Side-chain changes in a minibinder for a bacterial YbaK domain protein

The target is a bacterial YbaK/aminoacyl-tRNA synthetase-associated domain-containing protein: MTQRMGKEEVIAFLHDGGCEFEIVEHEAVFTMEGMEALNLPFGEEVVKNLFLRDDKKRNYYLVVMPEDKPANLKELRTKLEARPLRFASEDDLAQYLGLRGGAVSPFGVLNDEDAAVQVVFDEELRGYRGLGVHPNDNTATLHVALDDMVRIIESHGNSMRFVELSRPEPEE

The starting design is an 81-residue helical minibinder: SRRVERILEKLEPFYVIAFKRTYRQLGPDVEDEDVFQYALQFMWGFASLFAKDEAETREVMVEVEEYMKENFARLKRLGLQ

The site on the target combines strand residues, including Lys48, Leu50, Arg86 and Phe87, with loops around Phe30, Glu67 and Arg100 and a helix bearing Glu90. All structures and effects on binding described here are computed, and none is measured in a laboratory. Each variant is made from and compared with the reference, the best design so far, which is initially the starting design.

1. Q: Leu26, in the binder's first helix, rests against the target's Phe87. Is L26G good or bad for binding? A: Bad, by prediction, and the reference stays. The variant cannot be placed reliably on the target. Glycine probably gives up a hydrophobic contact and may also loosen the helix.

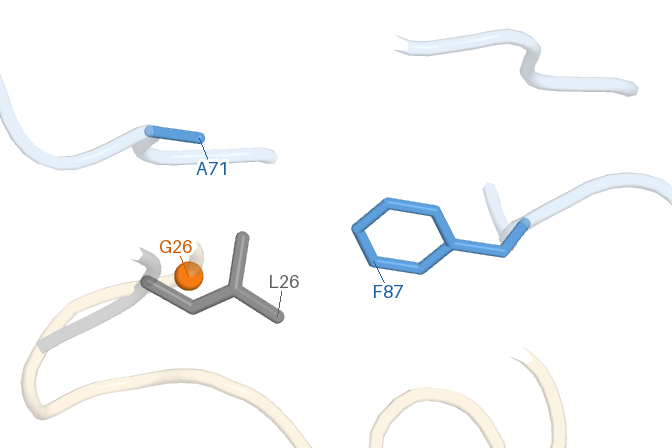
L26G is shown near target Ala71 and Phe87, with the old side chain gray, the new residue orange and target residues blue. The close-ups each come from a single predicted structure, whose polar contacts are dashed; the text counts only contacts that most of the models share.

2. Q: Next door, binder Gln25 lies against target Lys48, hydrogen-bonds to Glu67, and makes backbone hydrogen bonds with Lys48 and Ala71. Would Q25R disrupt binding? A: Yes, predicted binding is severely disrupted, and the change is dropped. No dependable bound structure emerges, but a long, positive side chain plausibly sits badly beside Lys48.

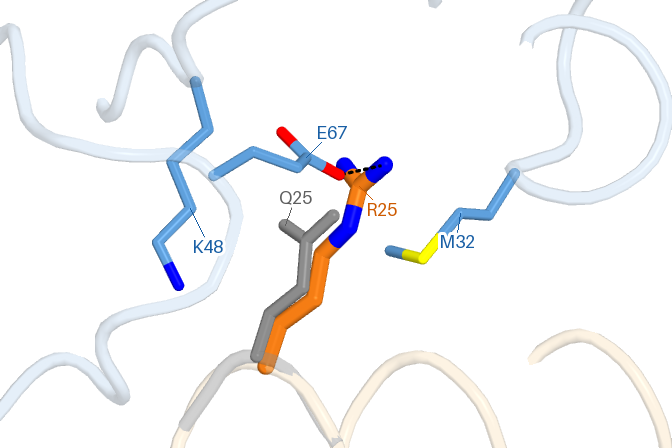
Q25R is shown with target Met32, Lys48 and Glu67.

3. Q: Trp44, in the binder's second helix, leans on target Glu90. Can W44K be regarded as beneficial for engaging the target? A: No, it is predicted to be highly detrimental, so tryptophan stays. The binder's placement becomes uncertain. Although lysine could in principle pair with glutamate, the broad ring seems to matter more than a complementary charge.

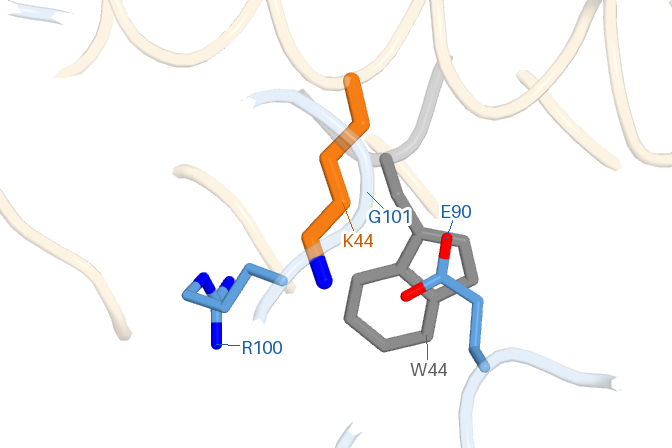
W44K is shown with target Glu90, Arg100 and Gly101.

4. Q: Return to binder Leu26 and its contact with target Phe87. Is the L26F variant a tighter or a looser binder than the reference? A: Far looser in the prediction, and it is set aside. There is no trustworthy complex to inspect. Since glycine also loses, the position may need a hydrophobic group of about leucine's size and shape.

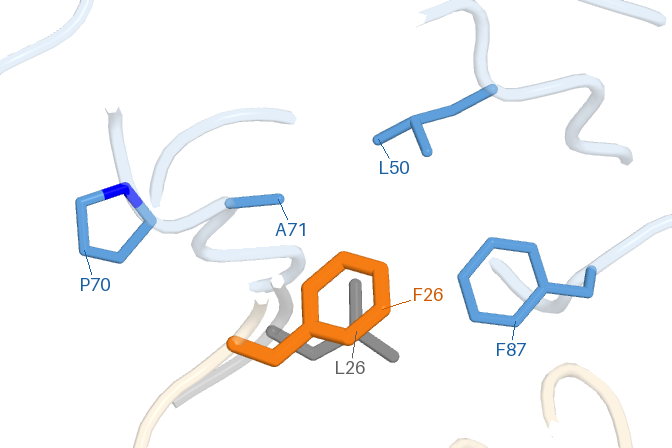
L26F is shown with target Leu50, Pro70, Ala71 and Phe87.

5. Q: Arg74, in the binder's third helix, has no lasting contact with the target. Does R74L compromise binding? A: No, predicted binding is intact, though with no gain the reference stands. Leucine makes no lasting contact either, which probably explains why losing the charge matters so little.

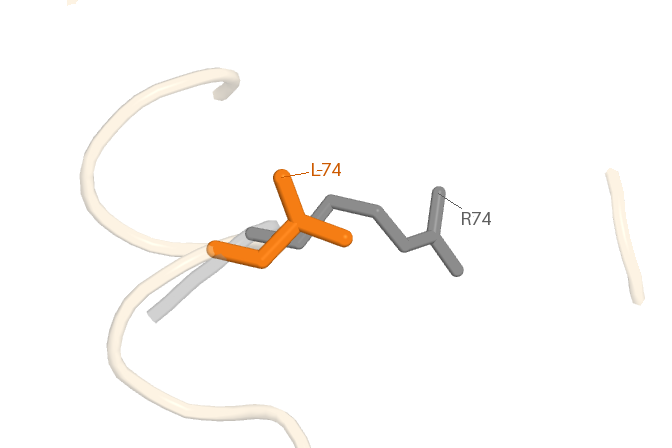
R74L is shown with no target residue near enough to draw.

6. Q: Glu33, in the binder's second helix, lies along target Arg86 and forms a salt bridge with it. How does E33W look for binding? A: Unremarkable, with computed binding about the same, so it is not kept. Tryptophan still lies along Arg86 and hydrogen-bonds to the backbone of Phe87. Binder Gln37 gains contact with Phe87, and Gln41 with Gly101 and Gly102, while binder Asp34 loses Leu73 and Leu49 loses Phe30. The gains may simply offset these losses and the missing salt bridge.

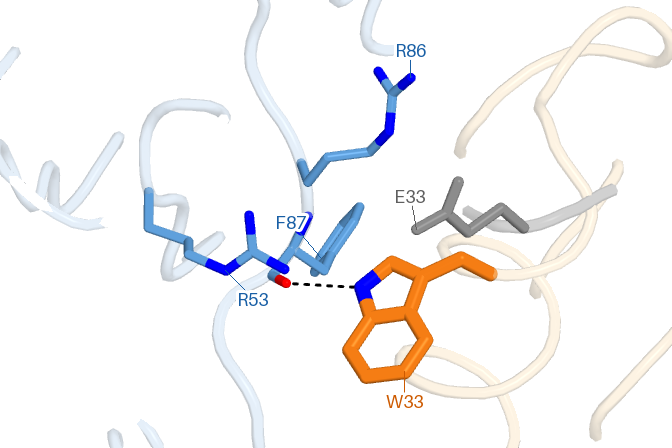
E33W is shown with target Arg53, Arg86 and Phe87.

7. Q: Binder Leu40 is also in the second helix but does not consistently touch the target. Is L40V good or bad for binding? A: Neither, by prediction, and leucine remains. Valine likewise stays clear of the target, so the interface presumably has little use for this side chain.

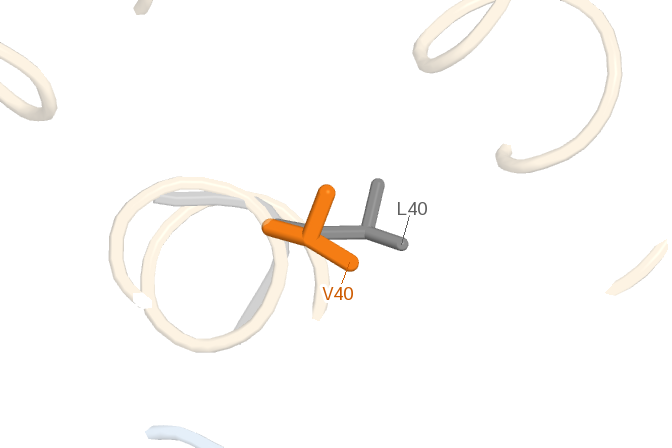
L40V is shown with no target residue within drawing range.

8. Q: Farther along that helix, binder Leu49 sits against target Phe30. Would L49I disrupt binding? A: No, modelled binding looks undisturbed, and the reference is unchanged. Isoleucine keeps Phe30 and also reaches Ala28, a reminder that an added contact need not bring an advantage.

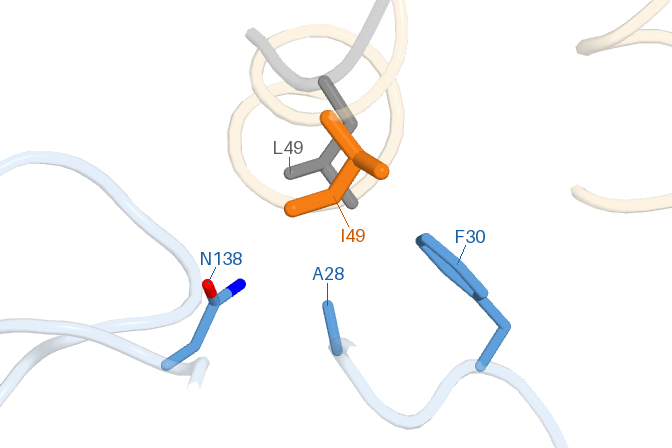
L49I is shown with target Ala28, Phe30 and Asn138.

9. Q: Suppose the same leucine, beside target Phe30, becomes aromatic. Can L49F be regarded as beneficial? A: No, it is predicted to be inconsequential and is not adopted. Phenylalanine also meets Phe30, suggesting that this spot hardly distinguishes among large hydrophobic side chains.

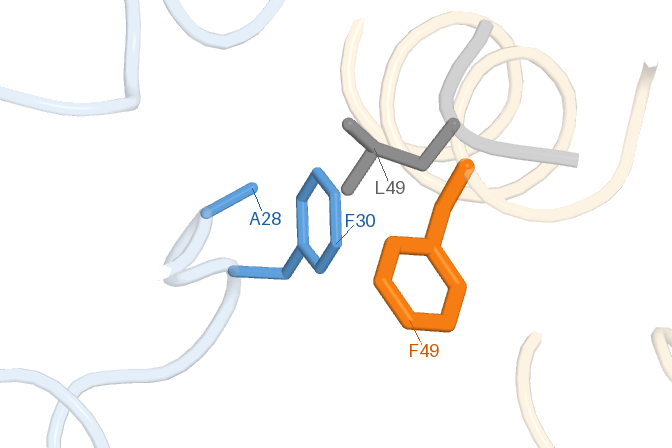
L49F is shown with target Ala28 and Phe30.

10. Q: Arg24, in the binder's first helix, only grazes target Met32 and Pro70. Is the R24V variant tighter or looser? A: Neither; expected affinity roughly matches the reference, which stays. Valine just brushes Pro70, while binder Arg21 settles against Met32. Such light contacts at position 24 probably contribute little.

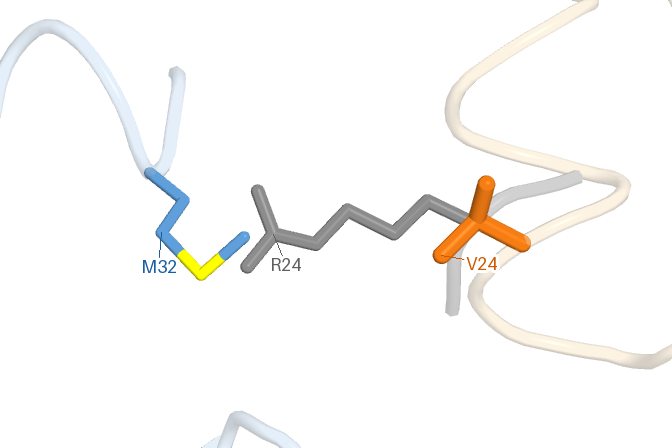
R24V is shown with target Met32.

11. Q: Consider again binder Trp44, resting on target Glu90. Does W44R compromise binding? A: Yes, predicted binding is badly compromised, and the change is rejected. No reliable binding arrangement is found. Arginine, despite its flat end group, fares like lysine, which suggests that a flexible cation cannot replace the largely nonpolar ring.

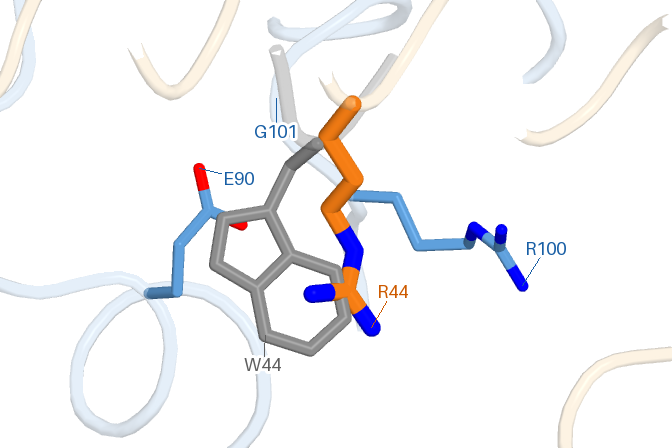
W44R is shown with target Glu90, Arg100 and Gly101.

12. Q: Arg58, in the binder's third helix, forms a salt bridge with target Asp91 but also lies near the like-charged Arg100. How does R58M look for binding? A: Promising: predicted binding improves, and this variant becomes the reference. Methionine has no persistent target contact, while binder Gln41 and Trp44 both come to rest against Gly101. Relief from repulsion by Arg100 plausibly outweighs the lost salt bridge.

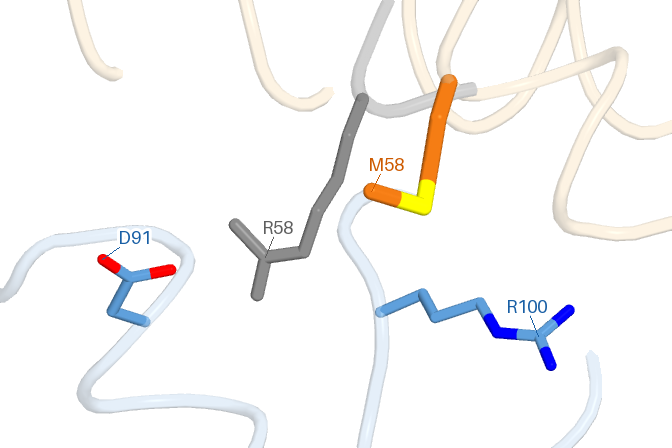
R58M is shown with target Asp91 and Arg100.

13. Q: Gly45, in the binder's second helix, makes a backbone hydrogen bond to target Asn138. Is G45Q good or bad for binding? A: Bad, as computed, so glycine stays. Glutamine presses against Phe30 and Gly102, and the bond to Asn138 disappears. A side chain here probably keeps the helix from approaching these loops closely.

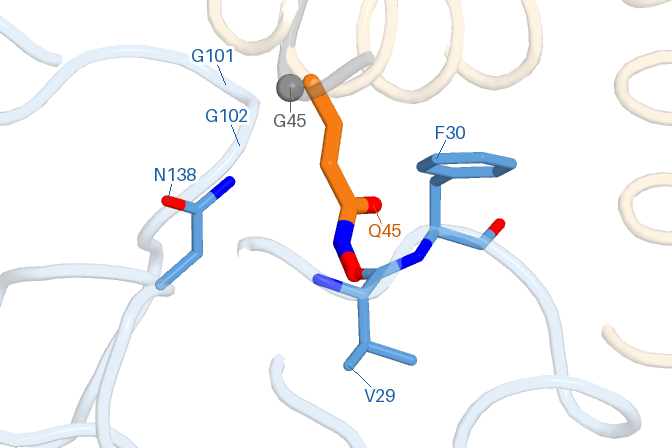
G45Q is shown with target Val29, Phe30, Gly101, Gly102 and Asn138.

14. Q: Binder Gln25 still has its hydrogen bonds with target Lys48, Glu67 and Ala71. Would Q25I disrupt binding? A: Yes, modelled binding is greatly disrupted, and the change is discarded. The bound geometry is too uncertain to read. Isoleucine's side chain cannot hydrogen-bond to Glu67, and its branching may crowd the backbone bonds.

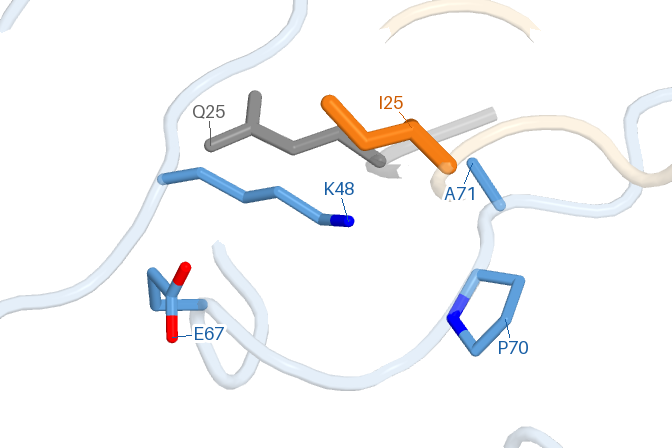
Q25I is shown with target Lys48, Glu67, Pro70 and Ala71.

15. Q: Take the same glutamine, tied to target Lys48, Glu67 and Ala71. Can Q25H be regarded as beneficial? A: Yes, it is predicted to be highly beneficial, and it joins R58M in the reference. Histidine preserves glutamine's interactions and also lies snugly against Glu67. A compact polar ring may fit the space while offering the hydrogen bond that isoleucine lacks, without arginine's length and fixed charge.

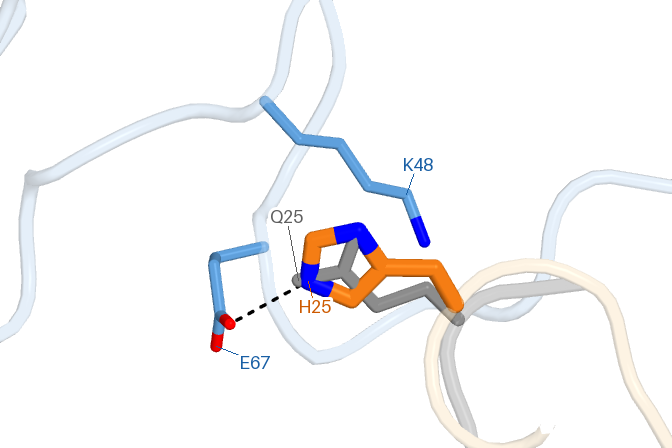
Q25H is shown with target Lys48 and Glu67.

16. Q: In this reference, binder Leu49 rests against target Ala28. Is the L49G variant tighter or looser? A: Tighter, by prediction, and it becomes the reference. Glycine only skims Ala28 and Val29, so its contacts do not explain the gain. Leucine, isoleucine and phenylalanine perform alike in the earlier background, and perhaps removing the bulk they share lets the target loop settle better.

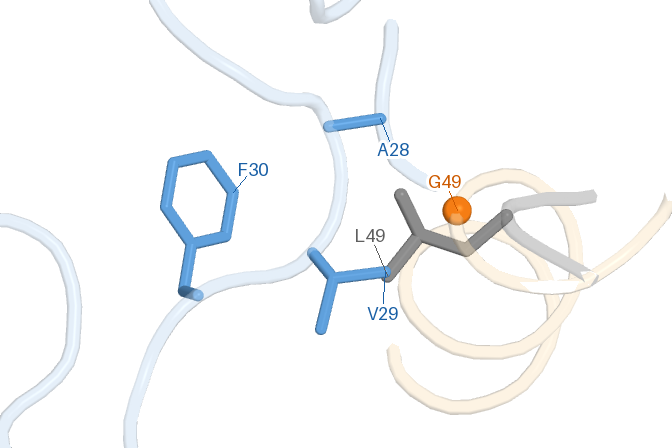
L49G is shown with target Ala28, Val29 and Phe30.

17. Q: Binder Trp44 now spans target Glu90, Arg100 and Gly101. Does W44T compromise binding? A: Yes, predicted binding is compromised, and tryptophan is retained. Threonine touches only Gly101, and a gained contact between binder Tyr38 and target Leu50 does not compensate. As with lysine and arginine, the likely cost is the loss of the ring's broad surface.

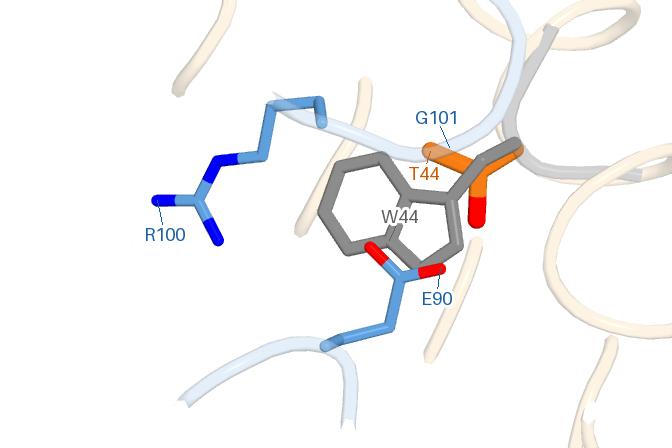
W44T is shown with target Glu90, Arg100 and Gly101.

The best design overall carries Q25H, L49G and R58M, and is predicted to bind far better than the start, in a confidently modelled complex: SRRVERILEKLEPFYVIAFKRTYRHLGPDVEDEDVFQYALQFMWGFASGFAKDEAETMEVMVEVEEYMKENFARLKRLGLQ

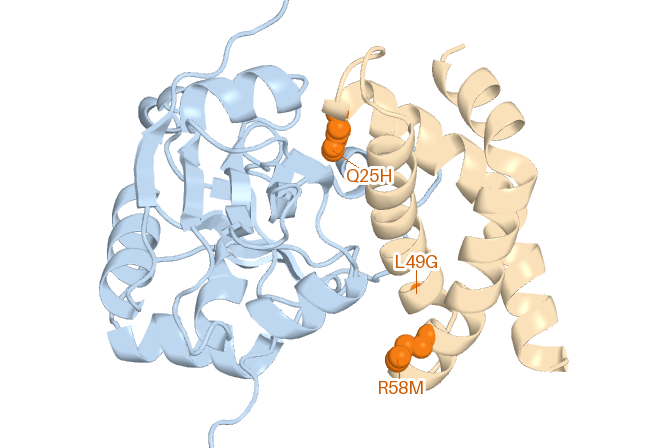
The whole final complex is shown with the target pale blue, the binder pale orange and the side chains that differ from the start as orange spheres.

In the binder's first helix, the predictions favor a compact hydrogen-bonding residue at position 25, with histidine the best tried, facing target Lys48, Glu67 and Ala71. Beside it they favor leucine at 26 against target Phe87, which binder Asp34, Gln37 and Tyr38 also surround. In the second helix they favor tryptophan at 44, spread across target Glu90, Arg100 and Gly101, and glycine at 45 and 49, where the target's loops come close. Near target Arg100, which pairs with binder Glu54, they prefer neutral methionine to arginine at 58.

The changes tried at binder positions 24, 33, 40 and 74 make little computed difference. The predictions argue against arginine or isoleucine at 25, glycine or phenylalanine at 26, a small or positively charged side chain at 44, and glutamine's bulk at 45.